# An antibody Fv against a bacterial LLM class flavin-dependent oxidoreductase

The binder covers a surface built from helices and a long loop on its target, a bacterial LLM class flavin-dependent oxidoreductase. The helices display isoleucine and tyrosine side chains, while the loop mixes prolines and small residues with arginines.

Target sequence: MQQPHPPVWLASSSPDAIDWSAAHGYSILMDPHSTHADLGTKYQDYLGALADHGHSADGRVTPMARLVAVAATDDEAREVARRGAEWTIASYINPARTSFTPDLRPASARSAPAPTVDPVTRYVDQVIIHGSPSRVVDELHRLQDEIGLHYLLCAPLSHESFLRLTEEVIPRV

Starting heavy and light chains: VH: QVQLQQSGAELMKPGASVKISCKSTGYTFTKYLMEWIKQRPGHGLEWIGEIDPGDGATNYNEKFKGKATFTADTSSNTAYMQLSSLTFEDSAVYYCARLQDIFDVWITDYWGQGTSVTVSS VL: DIVMTQSPSSLSASLGGRVTITCKASQDVYKMLGWYQHRPGKGPRLLIHYAKFLQPGIPSRFSGGGSGRDYSFNISNLEPEDIATYYCLQNRYLSTFGGGTKLEIK

Predicted structure:
Amino acid sequence: MQQPHPPVWLASSSPDAIDWSAAHGYSILMDPHSTHADLGTKYQDYLGALADHGHSADGRVTPMARLVAVAATDDEAREVARRGAEWTIASYINPARTSFTPDLRPASARSAPAPTVDPVTRYVDQVIIHGSPSRVVDELHRLQDEIGLHYLLCAPLSHESFLRLTEEVIPRV
Amino acid sequence: QVQLQQSGAELMKPGASVKISCKSTGYTFTKYLMEWIKQRPGHGLEWIGEIDPGDGATNYNEKFKGKATFTADTSSNTAYMQLSSLTFEDSAVYYCARLQDIFDVWITDYWGQGTSVTVSS
Amino acid sequence: DIVMTQSPSSLSASLGGRVTITCKASQDVYKMLGWYQHRPGKGPRLLIHYAKFLQPGIPSRFSGGGSGRDYSFNISNLEPEDIATYYCLQNRYLSTFGGGTKLEIK
């Protein structure tokens, strides 16, 4: 009737780590640095791997971590998100950092066609949830529908984002 | 800590070939590109090219195509550059350096100590 | 290939002084520009990445900035150890260096 140990979630971001975790029937926590679309794909891959190894997804909670910026206006929130993206990029360049290093792709991705959007703008647009409270509510519903975001592990990018998220966003979701 | 340790100085004759090495420690060798840079005495730094140790893919500065050849040995975490048909213009200090990719931000962050190649008769 | 035009090619300045070095790219490099210190007999050292962020252990008297095609690098409160050649490097595309700036302290 009782569990011999507390439930365990593994931080798994690479395809190999996701497959290994699913093979052993472990629950996972999904990283804050994948794009929204990639997170959805990884989640589906995890669910498929669970089934392939004979494990049920029933009753599992799969937290999806997202960086969040909320402000009075969409433009103000976007600036909070931009500063958070710059800080994040700067932080992961430091080789002394340990715990959750992003799943870095091989640098062979230096393709002949250069991207037309700078890396910070890509991160803001594809990784961070940002906007006025109403926009963030709409984005959370969209991500729930599109990528299966049913359990948000929220990382607010400012004190204002924390306050607005708790007072103006969460009650309306 | 990340370290790039290069092989020692080379004294070579014109027409010969030389192979210099760059041994990596303190990081996952196959997750980063390795770049090679030339500096002639009294001159600035010049990019020769790069190799992906994971799959062996290379990019060369057009100026050095046919002169430089990159290889990598994942069992020893060592990158190599071979310079062929040496001339006096190849006398320089050669550096290896690591290229990091964080969310499409590419940064040359760590450098070897340099390998001096002297070509003389 | 992206041309990096670095200015000036040489500088002479007093201890405790301030210097500014600039790099202009032939096209937008999206802040993917680093500043490097090169002392004779040693490998170059990364000081600043992504145009403005200091590497761990680099003194705050070094600073950088800019965007698009136009970038700057500053050293304040010059010390004797700052005698070196300084380079910008863009990494948005296949890597290219500025021509370098040789700093002497009188």

All structures and outcomes here are computed predictions, with no experimental confirmation. Numbering runs sequentially along each chain and follows no antibody scheme. Binder residues are marked heavy or light, and each mutant is compared with the parent sequence, meaning the best design up to that point.

## The heavy CDR-H3 loop

What does heavy Q100P + light V29I do to the starting design?

Predicted affinity is essentially unchanged, and the parent sequence stays. Heavy Q100 in CDR-H3 only grazes target Y92 and I93, and proline makes no lasting contact. Light position 29 in CDR-L1 has no regular target partner as either valine or isoleucine. The salt bridges from heavy D101 and D104 to target R105 disappear, which suggests that they contribute little here.

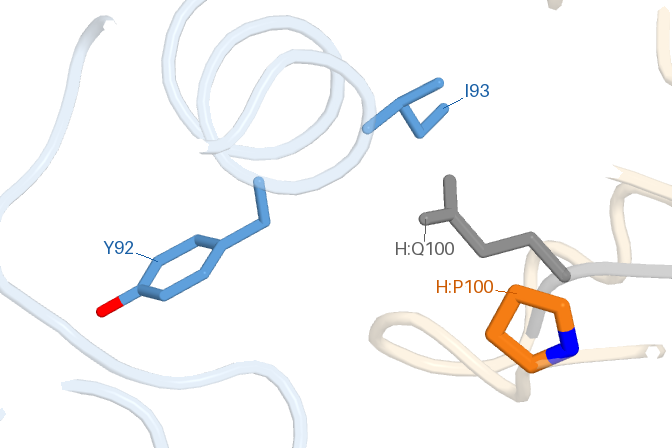
Heavy Q100P near target Y92 and I93, with the old side chain in gray, the new one in orange and target residues in blue. Throughout, dashed lines are the polar contacts of just the one model drawn; the discussion ignores those that don't recur across predictions.

How does heavy W106M, further along CDR-H3, fare?

It underperforms in silico and is dropped. Heavy W106 lies against target R110, and a broad aromatic ring generally suits the flat, charged end of an arginine. A flexible methionine may be a poor substitute for that surface. The mutant cannot be placed reliably on the target, however, so its contacts are unknown.

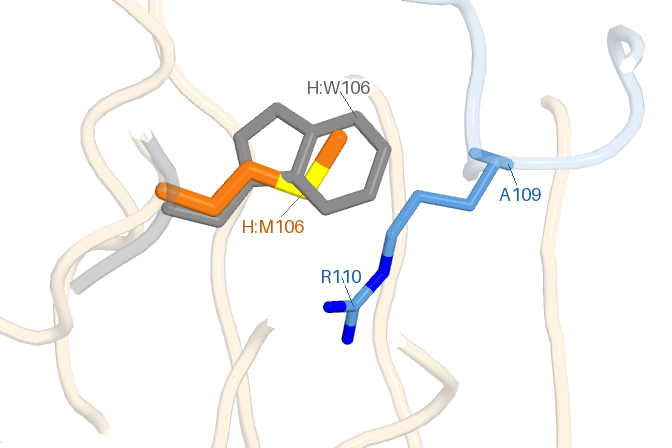
Heavy W106M beside target A109 and R110.

What happens with heavy Q100L on its own?

Binding is predicted to stay level, so the edit is not kept. Leucine trades the glutamine's faint contact with target Y92 and I93 for an equally faint one with target T101. Light H49 and F53 gain contacts around target I93 and P95, while heavy L33 leaves target A107 and both salt bridges to target R105 are again lost. Heavy position 100 appears tolerant, probably because it hardly engages the target.

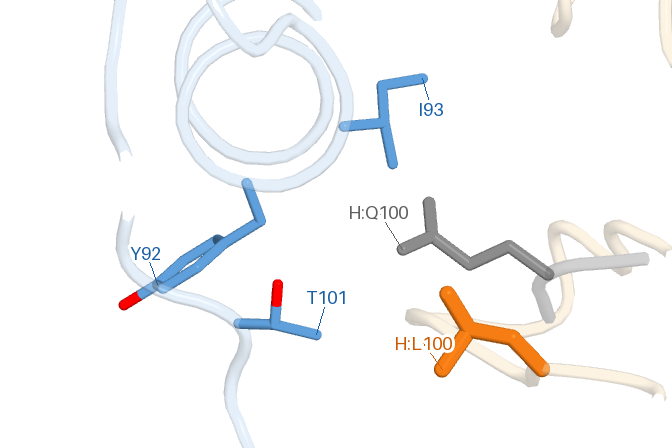
Heavy Q100L with target Y92, I93 and T101.

## Around the target's long loop

How does light Y93D in CDR-L3 affect the design?

It is predicted to boost binding and becomes part of the parent sequence. The tyrosine rests against target A114 and uses its backbone to hydrogen bond with target R110. Aspartate keeps the A114 contact, while the bond to R110 passes to the backbone of light L94, and heavy L33 loses contact with target A107. A smaller, acidic residue may let CDR-L3 settle more comfortably near the arginine, although the aspartate forms no salt bridge.

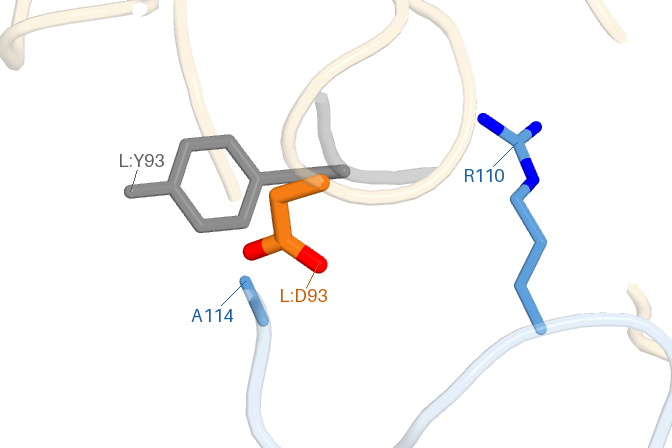
Light Y93D with target R110 and A114.

What follows from heavy K31N in CDR-H1?

This mutant performs on a par with the parent sequence in silico and is set aside. The lysine has no consistent partner, whereas asparagine sits against target P106 and forms a main-chain hydrogen bond with the backbone of target A107. The contacts do not explain why these additions bring no benefit.

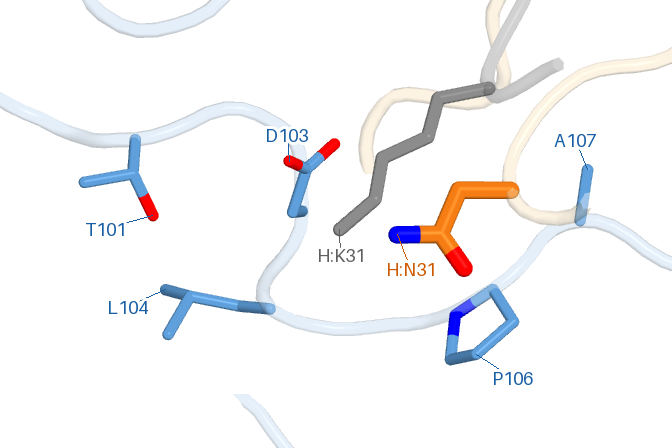
Heavy K31N alongside target D103, L104, P106 and A107.

Where does heavy N59S in CDR-H2 leave the design?

Expected affinity holds steady, and the asparagine is retained. Both small polar side chains merely brush target A109 and R110, with serine also skimming target S111. Among the changes elsewhere, heavy D52 gains a salt bridge to target R105 and heavy V105 loses its packing against target I89. Such gains and losses may cancel.

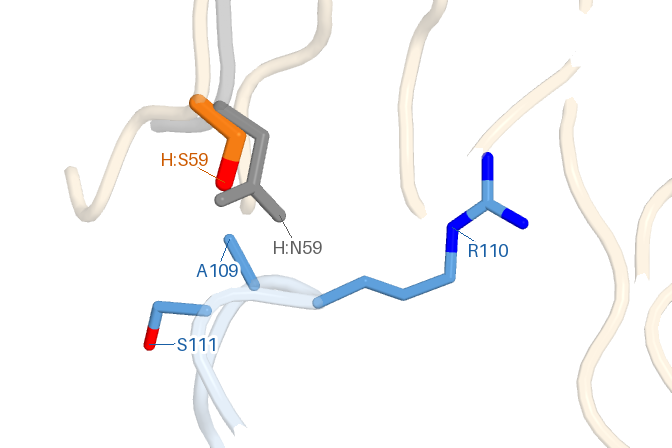
Heavy N59S near target A109, R110 and S111, with the old binder superimposed on the new pose.

What is the effect of light R92M in CDR-L3?

Predicted binding is much the same, so the arginine stays. Light R92 lies against target P115 and hydrogen bonds to its backbone. Methionine cannot donate that bond from its side chain and only grazes target A114 and P115. Light Y30 also loses its hydrogen bond to target T116, but new contacts from light H49 and F53 around target I93 may compensate.

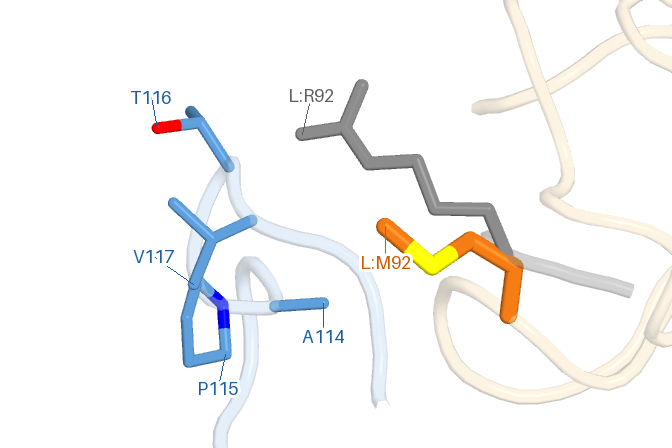
Light R92M with target A114, P115, T116 and V117.

How does heavy D52F in CDR-H2 compare with the parent sequence?

The two are about even in silico, and the edit is not carried forward. Aspartate makes only glancing contact with target P106 and A109. Phenylalanine settles against target A107 and S108, while light Y30 loses contact with target V117. These small loop residues may offer too little nonpolar surface to reward an aromatic ring.

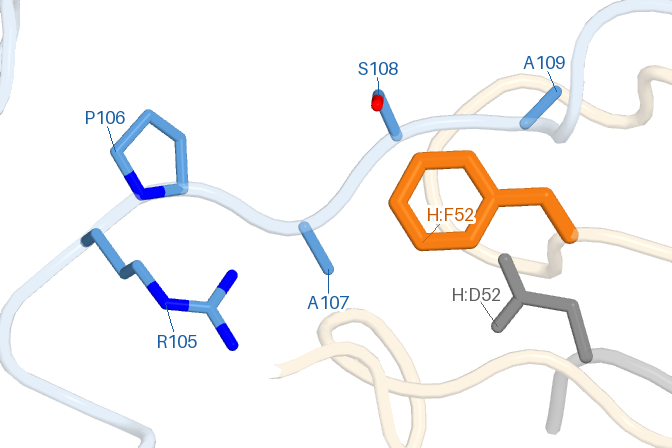
Heavy D52F beside the target loop from R105 to A109.

## The light CDR-L2 edge

What does light P56Y do?

It is expected to leave affinity about where it was, and the proline remains. Proline is only just in reach of target N94, whereas the larger tyrosine leans on target A96. The rest of the interface holds its contacts, so this small added patch seems to count for little.

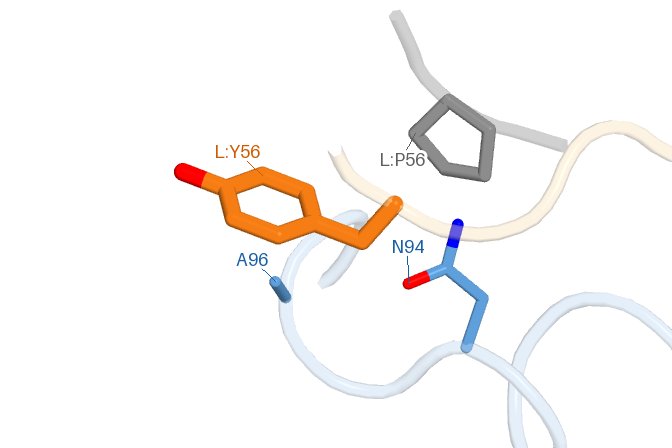
Light P56Y with target N94 and A96.

And what about light P56Q?

Predicted affinity again shows no real change, and the parent sequence stands. Glutamine makes fuller contact with target N94 than proline does. Since rigid, aromatic and flexible polar residues all fare alike, this looks like a permissive position at the rim.

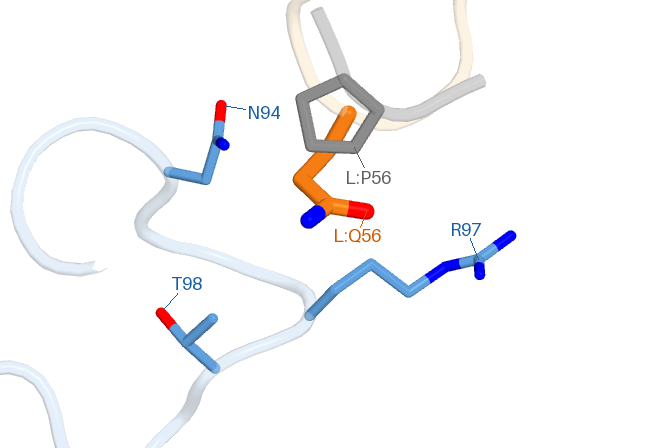
Light P56Q near target N94, R97 and T98.

## The heavy chain across the helices and loop

What comes of heavy D104F in CDR-H3?

Predicted affinity increases, and this mutant becomes the parent sequence. Aspartate forms salt bridges with target R105 and R122. Phenylalanine gives up both but stays against R122 and also nestles among target T35, P119, Y123 and Q126. The likely lesson is that this site, despite its arginines, suits a ring that can cover proline, tyrosine and the hydrocarbon parts of polar side chains.

The binder also shifts on the target, so the gain may not be wholly local. Light H49 and F53 add contacts around target I93 and P95, while heavy V105 and I107 lose theirs with target I89 and I93, respectively.

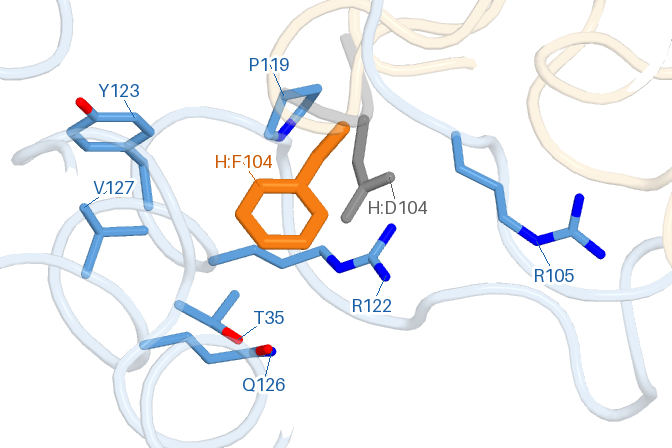
Heavy D104F among target T35, R105, P119, R122, Y123, Q126 and V127.

How does heavy K31N + heavy A57D perform in this setting?

The pair is neutral in silico, and neither edit is kept. Heavy K31, which now rests on target D103, gives way to an asparagine against target P106. In CDR-H2, heavy position 57 skims target A109 as either alanine or aspartate, and heavy D52 loses contact with target S108. The result agrees with the neutral outcome of heavy K31N alone.

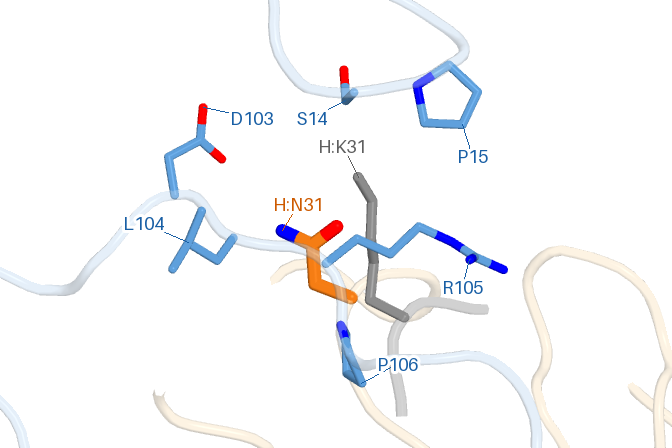
Heavy K31N with target S14, P15 and D103 through P106.

What is the outcome of heavy L33V + heavy F103L?

Together they are expected to enhance affinity, and both enter the parent sequence. In CDR-H1, leucine contacts target P106 and A109, while the shorter valine meets target A107 and S108 as heavy D52 loses its S108 contact. In CDR-H3, the new leucine keeps the phenylalanine's contacts with target H33, T88, I89, Y92 and Y123 but lets go of target P102 and L104. Smaller hydrophobic side chains may fit more easily, though neither edit is tested alone and the credit cannot be assigned.

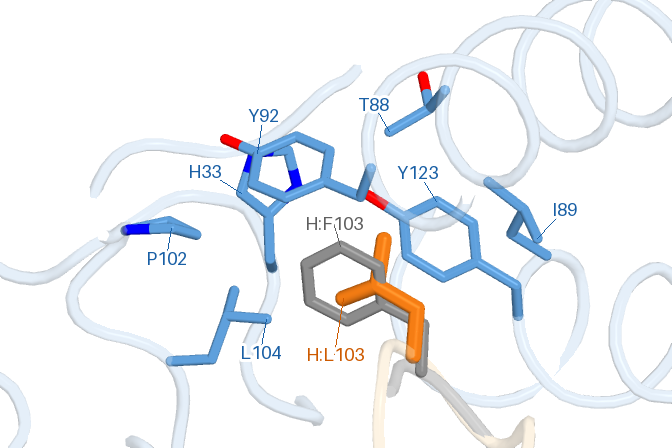
Heavy F103L among target H33, T88, I89, Y92, P102, L104 and Y123.

How does the design respond to heavy N59W + light L94E?

This combination is predicted to diminish binding and is discarded. In the parent sequence, heavy N59 in CDR-H2 now hydrogen bonds to the backbone of target R110, and the backbone of light L94 in CDR-L3 bonds to the same residue. Tryptophan finds no stable contact, and glutamate only brushes the arginine despite its opposite charge. Heavy E50 and K31 lose hydrogen bonds to the target loop, and heavy V33 leaves target S108. Disruption of this network probably explains the decline, but either edit or both could be responsible.

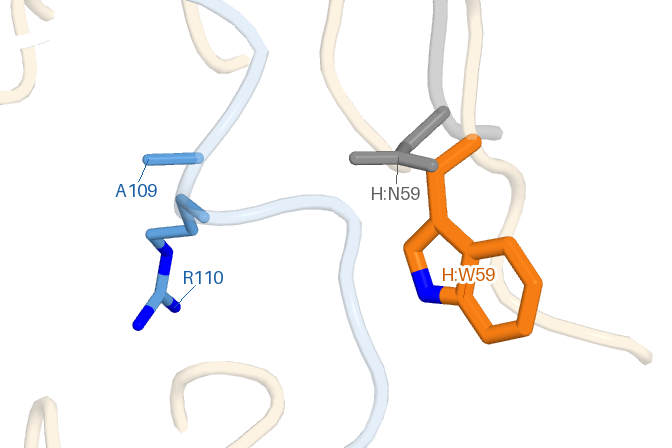
Heavy N59W beside target A109 and R110.

## The whole interface

The best design overall carries light Y93D + heavy D104F + heavy L33V + heavy F103L, and it outperforms the starting design in silico by a wide margin. Its interface is modelled with confidence.

Final heavy and light chains: VH: QVQLQQSGAELMKPGASVKISCKSTGYTFTKYVMEWIKQRPGHGLEWIGEIDPGDGATNYNEKFKGKATFTADTSSNTAYMQLSSLTFEDSAVYYCARLQDILFVWITDYWGQGTSVTVSS VL: DIVMTQSPSSLSASLGGRVTITCKASQDVYKMLGWYQHRPGKGPRLLIHYAKFLQPGIPSRFSGGGSGRDYSFNISNLEPEDIATYYCLQNRDLSTFGGGTKLEIK

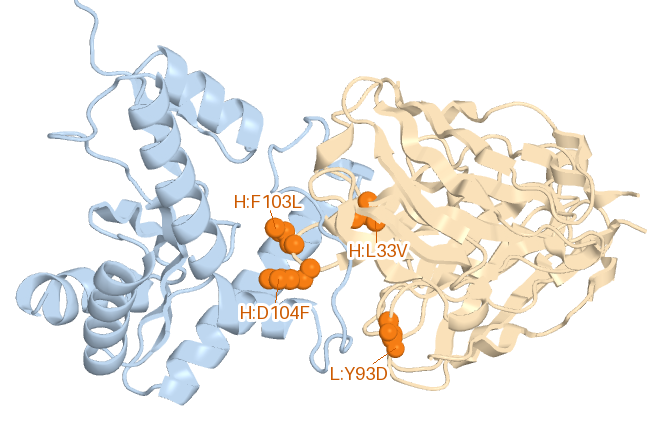
The whole final complex, with the target in pale blue, the binder in pale orange and side chains that differ from the start as orange spheres.

## What this target wants from a binder

Against the helices, the predictions favor a hydrophobic CDR-H3 tip. Heavy I102 and L103 supply aliphatic side chains to the patch around target I89, Y92 and I93. At heavy position 104, an aromatic ring beside target P119, R122 and Y123 is preferred to an acidic side chain. Light H49, Y50 and F53 surround target I93, while light Y30 and M32 cover target P119.

On the loop, they favor enclosing target R110. Acidic heavy E35 and E50 provide salt bridges, heavy L99 and aromatic W106 provide packing, and heavy N59, light S95 and the CDR-L3 backbone provide hydrogen bonds. Nearby, aspartate is preferred to tyrosine at light position 93, and heavy V33 is favored in combination with heavy L103. Many of the other interface residues are never varied, so their roles rest on modelled contacts alone.

The predictions argue against exchanging heavy W106 for methionine, and against pairing a bulky tryptophan at heavy position 59 with glutamate at light position 94. They give little reward for the substitutions tried at heavy positions 31, 52, 57 and 100 or light positions 56 and 92, even where an edit adds a contact.